# Side-chain replacements in an antibody Fv modelled against a gamma-glutamylcyclotransferase family protein

The target is a gamma-glutamylcyclotransferase family protein from *Aestuariivivens sediminis*.

Target sequence: MHSTNYLFVYGTLLSDVNNAMSKFLETHSEYVGKGYFPGKLYMVDWYPGAIAIKQGKNKVFGRIYRMSNAQKVLEVLDGYEGIDEGLYKRHIMEVFLESKTVYNCWVYLYNQPITDLEQIQSGDFLNP

Starting Fv, numbered sequentially along each chain: VH: QVQLVQSGAEVKKPGSSVKVSCKASGYTFSQDITHWVRQAPGQGLEWMGVIFPHSGITDYNQRFKGRVTITADESTSTAYMELSSLRSEDTAVYYCARGNYRTNYLDYWGQGTLVTVSS VL: DIVMTQTPLSLSVTPGQPASISCRSSRSFENIIQQYFLHWYLQKPGQSPQLLIYKASERYIGVPDRFSGSGSGTDFTLKISRVEAEDVGVYYCSQEFPDPPTFGQGTKLEIK

Folding the sequences together gives this model.
Amino acid sequence: MHSTNYLFVYGTLLSDVNNAMSKFLETHSEYVGKGYFPGKLYMVDWYPGAIAIKQGKNKVFGRIYRMSNAQKVLEVLDGYEGIDEGLYKRHIMEVFLESKTVYNCWVYLYNQPITDLEQIQSGDFLNP
Amino acid sequence: QVQLVQSGAEVKKPGSSVKVSCKASGYTFSQDITHWVRQAPGQGLEWMGVIFPHSGITDYNQRFKGRVTITADESTSTAYMELSSLRSEDTAVYYCARGNYRTNYLDYWGQGTLVTVSS
Amino acid sequence: DIVMTQTPLSLSVTPGQPASISCRSSRSFENIIQQYFLHWYLQKPGQSPQLLIYKASERYIGVPDRFSGSGSGTDFTLKISRVEAEDVGVYYCSQEFPDPPTFGQGTKLEIK
Repeated sequence: MHSTNYLFVYGTLLSDVNNAMSKFLETHSEYVGKGYFPGKLYMVDWYPGAIAIKQGKNKVFGRIYRMSNAQKVLEVLDGYEGIDEGLYKRHIMEVFLESKTVYNCWVYLYNQPITDLEQIQSGDFLNP
Repeated sequence: QVQLVQSGAEVKKPGSSVKVSCKASGYTFSQDITHWVRQAPGQGLEWMGVIFPHSGITDYNQRFKGRVTITADESTSTAYMELSSLRSEDTAVYYCARGNYRTNYLDYWGQGTLVTVSS
Repeated sequence: DIVMTQTPLSLSVTPGQPASISCRSSRSFENIIQQYFLHWYLQKPGQSPQLLIYKASERYIGVPDRFSGSGSGTDFTLKISRVEAEDVGVYYCSQEFPDPPTFGQGTKLEIK
């Protein structure tokens, strides 16, 4: 899988945050639904970071959006997520809805050491 | 080392426009965000807006109703704030401030630019 | 917009005595993550504002330990255990969740 129009967000891009970037995403995409992927969520600083973990019961919860122009949207978000500095990395992952529907979504995964970070046990940034 | 240096004080007539500059040094300007905050004489702080210099994405306080335009020039590491249709109530010190990369707090502030609007 | 209400608006303190400034939000900060968006700034006479406390309770680098922040829900407090002459200025609380960012009216601290 090399491209998709779907994006899964779990942190400061959630519309509830209502900052300039979450508003940008909201106006350039359509909300699809709530979803999750197998992984762990950590508090990096004032923002979260997730890692993918195939084993275990931990889930990272968030929302799926369909981008109207994936190339343009991802170009903006890559800058915000610090891809060039290696802060986050972007991967296509299977994201699961409660309905059991699966979407292949772009996901920004944390790309720095997690050793000293506190885990958000709920896996849900808005409901830790 | 982190430094934000603003353009000098200005005196303007009502109905005109002002453009304040904010030159950044000591950090990678394009990777951080720049806010503008003003302070009328004897008054508190009022957030005006923000720019993400890399993408050019902006957001503005609705109280200004389209009178504010924030821009950035990555090649000179300079942000600009333009306020149009000036009124006497716009007399204030205008600050630029750096948000840390993806931050929600303002850790470095410019020295401020006094804009006086007098008839 | 979220209104941040500070009390008192003016405070006159004898050097060495404690000071306390309250900040009340029109919105409840429902959990610790949301409190990460509440900050305190100090504007000394003739200077630009400077970050003092971030994430409700964390001292910014170089801030003396006589300053502390606390609170939850709608009520937040900045305390100075022993006021010094260099602490004179106007203190502002702020919030940035949700946008737009808003500041309290300010509390002017003076030495008696």

All structures and binding effects described here are computed rather than measured.

## 1. Round with VL I32→H

With VL I32→H, the binder is predicted to bind about as strongly as the starting design. This CDR-L1 isoleucine makes no consistent contact, whereas histidine lies against target M43, F125 and P128 and hydrogen-bonds to the F125 backbone. Neighbouring VL I33 loses target M43, which may offset the gain. The starting sequence remains the working design.

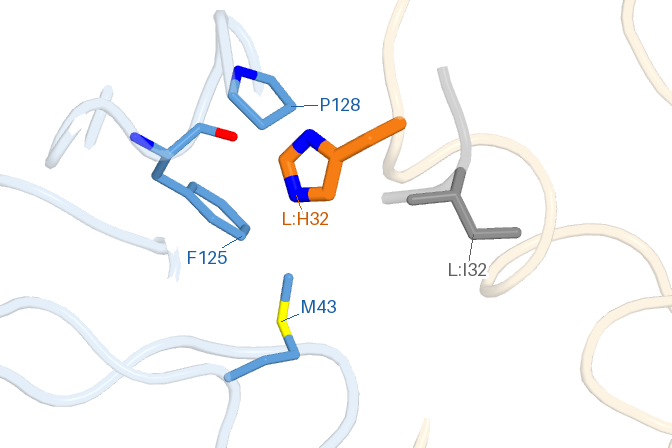
VL I32→H beside target M43, F125 and P128, with the old side chain gray, the new one orange and target residues blue. Each close-up shows one of several predicted models, with close polar atoms joined by dashes; the text follows the consensus of the predictions, so the two can differ.

## 2. Round with VH D59→V, VH Y101→F and VL Y36→F

Together, VH D59→V, VH Y101→F and VL Y36→F weaken predicted binding and are discarded. Beforehand, VH D59 forms a salt bridge with target K23, VH Y101 rests on target Y80 and L87, and VL Y36 on target M43 and W46. The variant cannot be placed reliably. Losing a charge and two hydroxyls may be responsible, but their effects are inseparable.

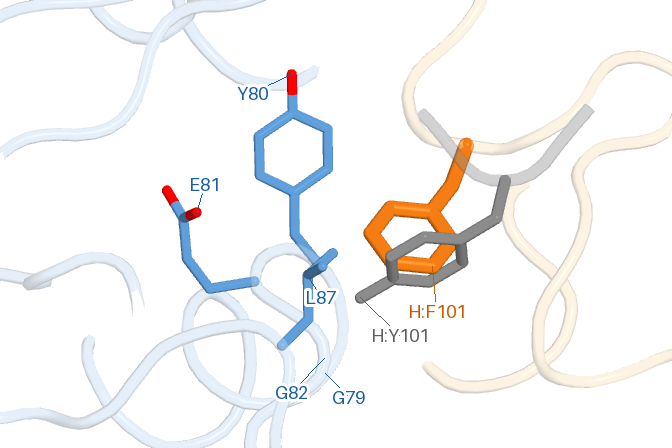
VH Y101→F laid onto the earlier pose, near target G79, Y80, E81, G82 and L87.

## 3. Round with VH R102→S, VH Y105→T and VL F97→I

The combination of VH R102→S, VH Y105→T and VL F97→I greatly destabilizes the modelled complex and is dropped. In the working design, VH R102 hydrogen-bonds through its backbone to target W46 and leans on target Y47. VL F97 touches target V17, while VH Y105 has no regular partner. All three side chains shrink, possibly leaving gaps, though no dependable pose is available to show this.

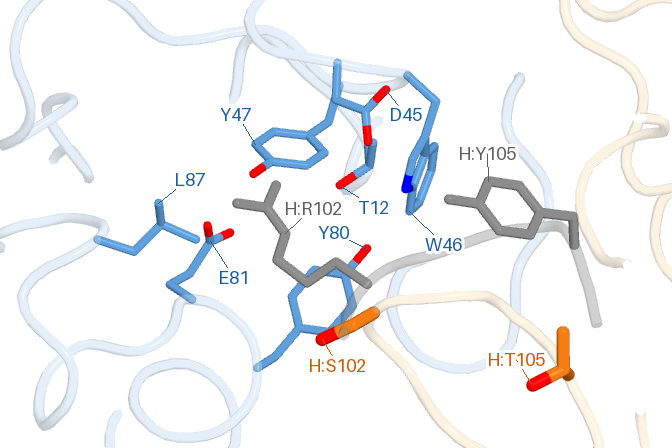
VH R102→S and Y105→T with target T12, D45, W46, Y47, Y80, E81 and L87.

## 4. Round with VH S55→F

If VH S55→F is introduced, binding is expected to improve. Both residues at this CDR-H2 position contact V76 on a target helix, but a phenyl ring probably buries more of that nonpolar side chain than a small, polar serine can. The replacement enters the working design.

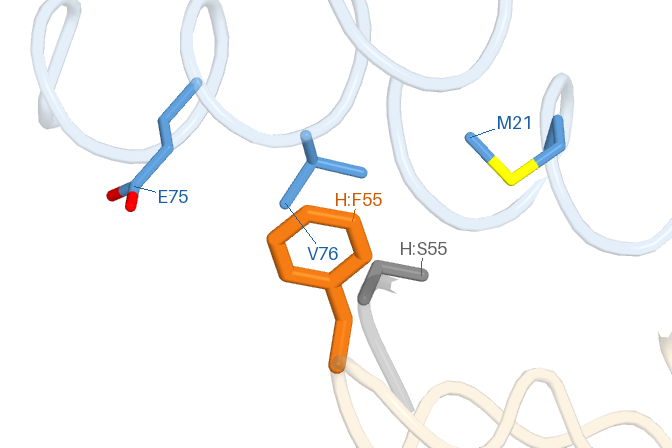
VH S55→F beside target M21, E75 and V76.

## 5. Round with VH Y101→L, R102→N and N104→L

Replacing three CDR-H3 residues, VH Y101→L, R102→N and N104→L, sharply lowers predicted affinity. The original tyrosine hydrogen-bonds to the backbone of target G79, the arginine to target W46 and the Y80 backbone, and the asparagine sits against target W46. Leucine side chains cannot hydrogen-bond, and asparagine lacks arginine's reach, which may explain why no convincing pose emerges. None is kept.

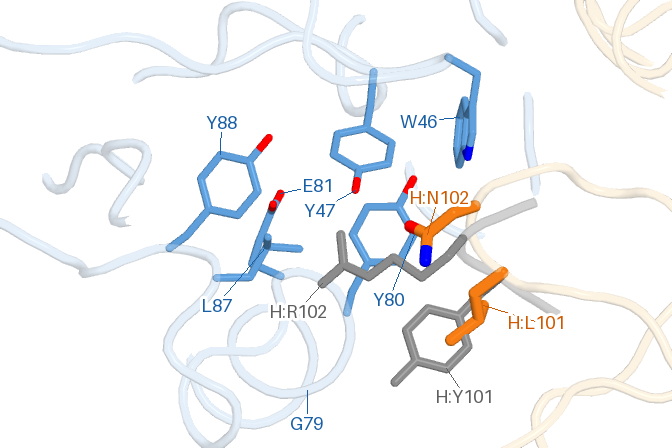
VH R102→N and Y101→L laid onto the earlier pose, near target W46, Y47, G79, Y80, E81, L87 and Y88.

## 6. Round with VH T103→K, VL I32→H and VL D99→E

Given VH T103→K, VL I32→H and VL D99→E, the binder is predicted to bind better, and all three are carried forward. In CDR-L3, the longer glutamate exchanges contacts with target V17, N18 and N19 for a salt bridge to target K23. VL H32 trades the isoleucine's contact with target M43 for P128 and a hydrogen bond to the F125 backbone. VH 103 only grazes target W46 as either residue. Histidine alone was neutral earlier, and no single replacement can be credited.

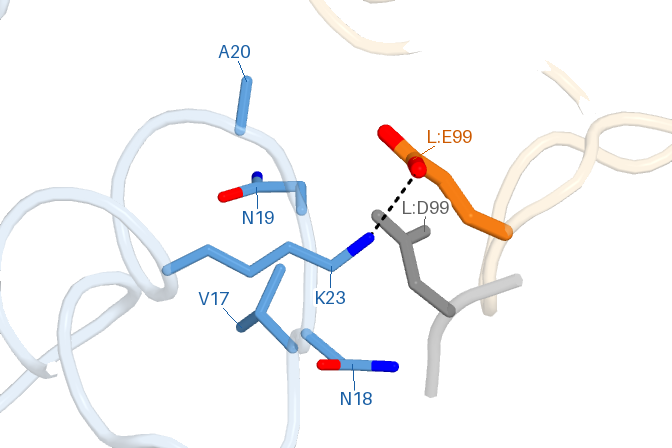
VL D99→E beside target V17, N18, N19, A20 and K23.

## 7. Round with VH Y101→F, VL F97→Y and VL E99→D

The variant carrying VH Y101→F, VL F97→Y and VL E99→D is predicted to bind far more weakly than the working design and is set aside. Previously these positions meet target Y80, V17 and K23, respectively. One ring loses a hydroxyl, another gains one beside a nonpolar valine, and the acid shortens. Without a trustworthy pose, the severity of such conservative changes remains unexplained.

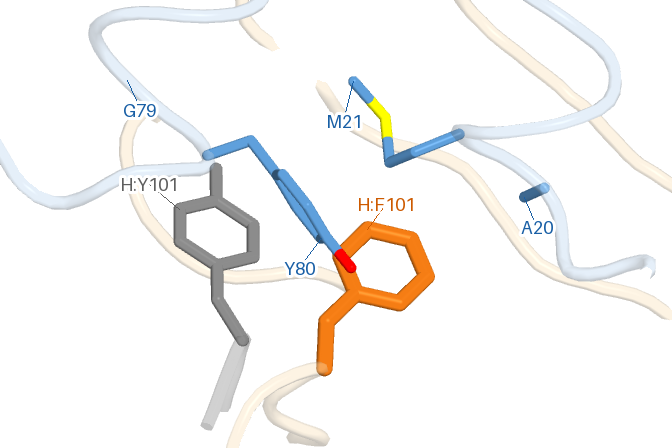
VH Y101→F near target A20, M21, G79 and Y80.

## 8. Round with VH F52→Y, VH I57→N and VL I33→V

In the calculations, VH F52→Y, VH I57→N and VL I33→V weaken binding severely, so the working design stands. VH F52 and I57 cover target A20, M21 and F24 on one helix, and VL I33 meets target F125. The variant has no reliable placement. Polar groups plausibly suit that hydrophobic helix face poorly, although the shorter valine may also contribute.

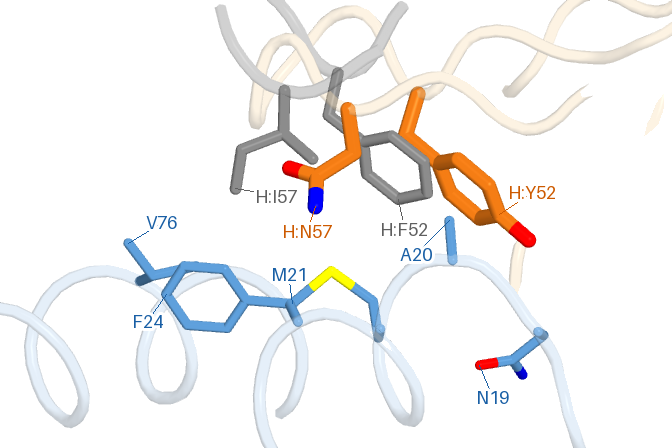
VH I57→N and F52→Y near target N19, A20, M21, F24 and V76.

## 9. Round with VL P98→D

VL P98→D destabilizes the predicted complex and is not retained. Proline has no lasting target contact, while aspartate gains a hydrogen bond to target N18. Elsewhere, VL Y36 loses target D45. Proline may help shape CDR-L3, a role that one added hydrogen bond would not replace.

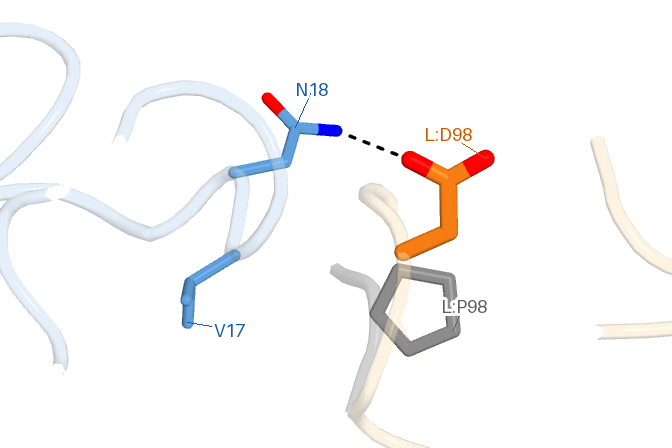
VL P98→D beside target V17 and N18.

## 10. Round with VL E99→P

If VL E99→P is introduced, predicted binding stays about the same. The salt bridge to target K23 gives way to packing against target N18 and N19, and VL I33 regains target M43. The bridge therefore appears replaceable by other contacts. The working design keeps glutamate.

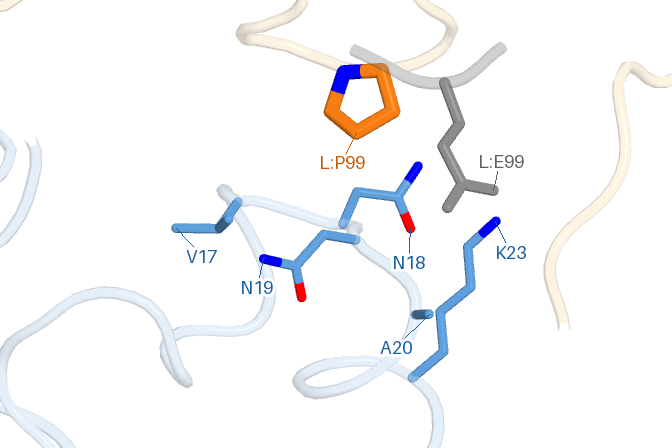
VL E99→P beside target V17, N18, N19, A20 and K23.

## 11. Round with VL F29→D, F37→V and F97→L

VL F29→D, F37→V and F97→L together leave computed affinity essentially unchanged and are not adopted. VL 29 loses a marginal contact with target D16. VL V37 only brushes target W46, on which the phenylalanine rested, but VL L97 now reaches W46 as well as target V17. VL N31 and E99 gain contacts while VL H32 loses its hydrogen bond, so the effects may cancel.

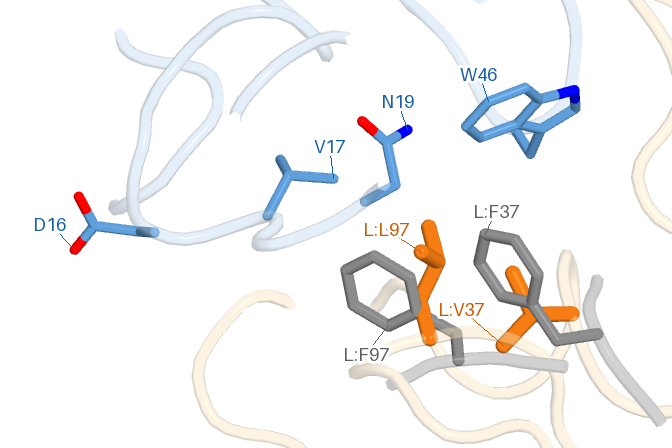
VL F97→L and F37→V near target D16, V17, N19 and W46.

## 12. Round with VH R102→E

Given VH R102→E alone, the binder is expected to bind far worse, and arginine stays. Besides its backbone hydrogen bond to target W46, arginine lies along target Y47 and L87, near acidic E81. Glutamate yields no credible pose. Length and positive charge probably both matter, consistent with the losses in the variants containing serine or asparagine here.

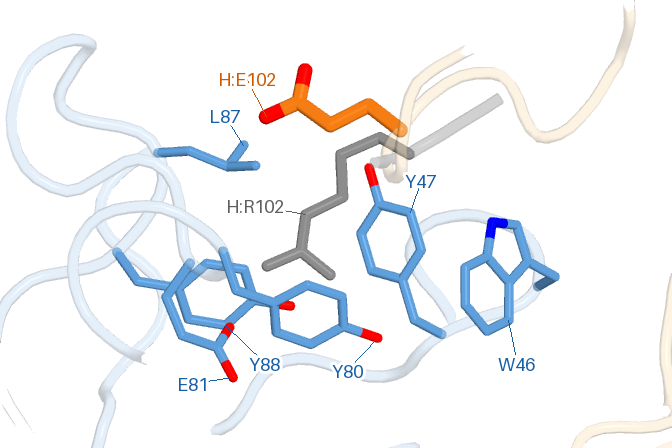
VH R102→E laid onto the earlier pose, near target W46, Y47, Y80, E81, L87 and Y88.

## 13. Round with VL E30→L, Y36→L and F97→L

With VL E30→L, Y36→L and F97→L, the binder is predicted to bind more strongly, and all three join the working design. VL E30 scarcely reaches target L126, whereas leucine packs against both F125 and L126, a plausible hydrophobic match. VL L36 keeps target W46 but gives up M43 and D45, and VL L97 keeps target V17. Elsewhere, VH Y101 recovers its hydrogen bond to target G79 and VL H32 loses its own to target F125. The gain belongs to the set as a whole.

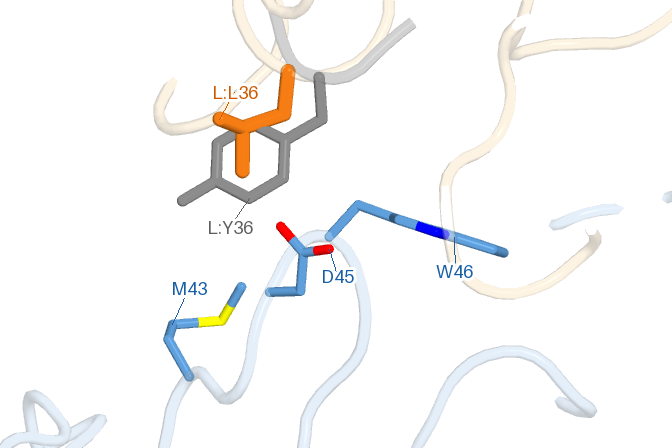
VL Y36→L beside target M43, D45 and W46.

## 14. Round with VH D59→W, VH Y101→K and VL L30→V

The calculations indicate weaker binding for VH D59→W, VH Y101→K and VL L30→V, which are all discarded. Tryptophan still touches target A20 and K23 but cannot form the salt bridge. Lysine preserves the tyrosine's contacts with target G79 and Y80, while valine retains target L126 but loses F125. VL F29 also parts from target D16 and V17. Lost charge pairing and reduced packing are both plausible causes.

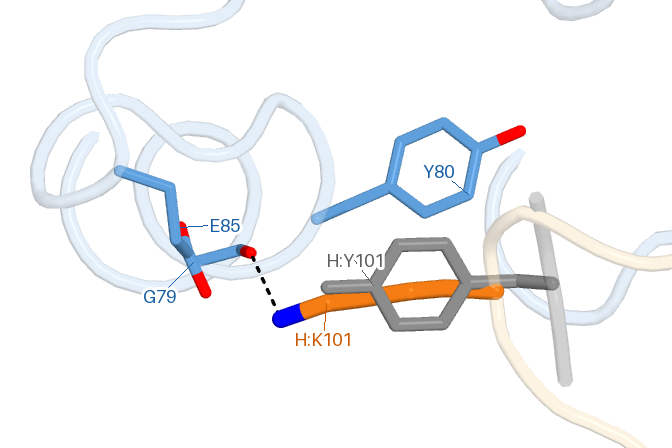
VH Y101→K beside target G79, Y80 and E85.

## 15. Round with VH F55→A, VH R102→S and VL F29→Y

Combining VH F55→A, VH R102→S and VL F29→Y strongly destabilizes the modelled complex, leaving the working design unaltered. Beforehand, VH F55 covers target V76 and G79, VH R102 pairs with target E85 and touches L87, and VL F29 meets target D16 and V17. The variant's pose is unresolved, but both VH replacements remove side chains favored in earlier single changes, which probably accounts for much of the loss.

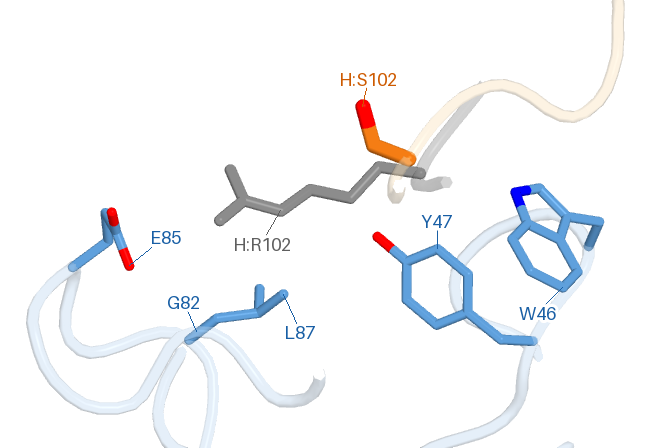
VH R102→S near target W46, Y47, G82, E85 and L87.

## 16. Round with VL F37→V

If VL F37→V is introduced on its own, predicted binding improves, and the replacement is kept. Valine, like phenylalanine, contacts target W46. VL L97 now reaches W46 too, and VL H32 regains its hydrogen bond to the target F125 backbone. The smaller residue may let its neighbours settle around the tryptophan. Its neutral showing in round 11 involved different accompanying residues.

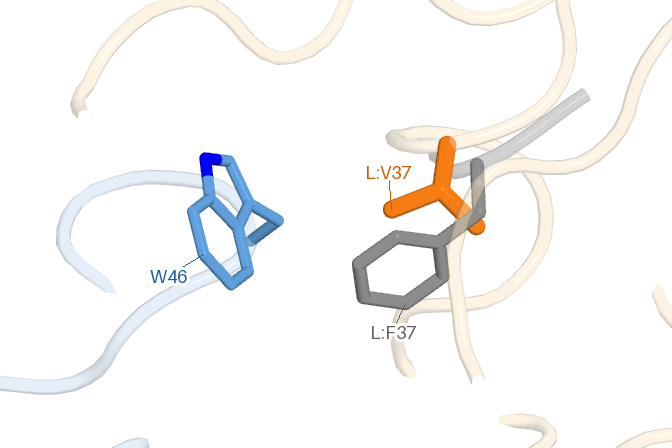
VL F37→V beside target W46.

## What the predictions favor

The best design is that of round 16, carrying VH S55→F and T103→K with VL E30→L, I32→H, Y36→L, F37→V, F97→L and D99→E. It is predicted to bind far better than the starting Fv, although confidence in its interface is only moderate.

Final sequence: VH: QVQLVQSGAEVKKPGSSVKVSCKASGYTFSQDITHWVRQAPGQGLEWMGVIFPHFGITDYNQRFKGRVTITADESTSTAYMELSSLRSEDTAVYYCARGNYRKNYLDYWGQGTLVTVSS VL: DIVMTQTPLSLSVTPGQPASISCRSSRSFLNHIQQLVLHWYLQKPGQSPQLLIYKASERYIGVPDRFSGSGSGTDFTLKISRVEAEDVGVYYCSQELPEPPTFGQGTKLEIK

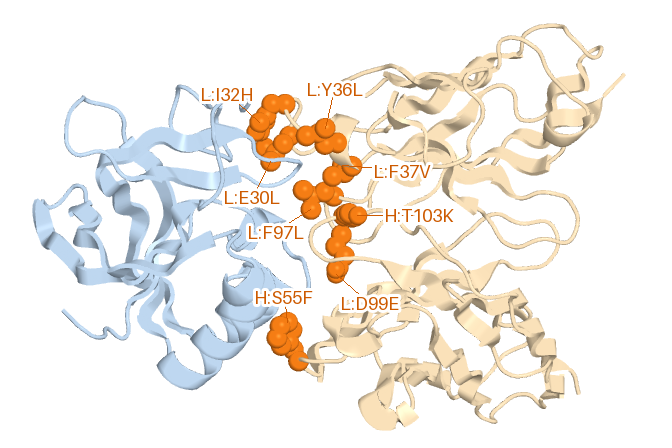
The final complex, with the target pale blue, the binder pale orange and side chains that differ from the start as orange spheres.

The predictions favor a largely nonpolar surround for target W46, supplied by VL I33, L36, V37 and L97 alongside VH N104. The adjacent target patch of M43, F125, L126 and P128 suits VL L30 and H32. On the target helices, they favor hydrophobic VH F52 and I57 over A20, M21 and F24, a large ring at VH 55 over V76, and VH Y101 against Y80.

Among charged residues, VH R102 has the clearest support, lying along target Y47 and L87 and finally pairing with target E81. VH D59 and VL E99 pair with target K23, though the latter can give way to proline. VL K55 pairs with target D45 but is never varied.

The clearest changes to avoid are an acid at VH 102 and aspartate in place of VL P98. Replacing VH D59 or Y101, or making VH 52 and 57 more polar, also accompanies weaker predicted binding, but only in combinations, so those cautions are less certain.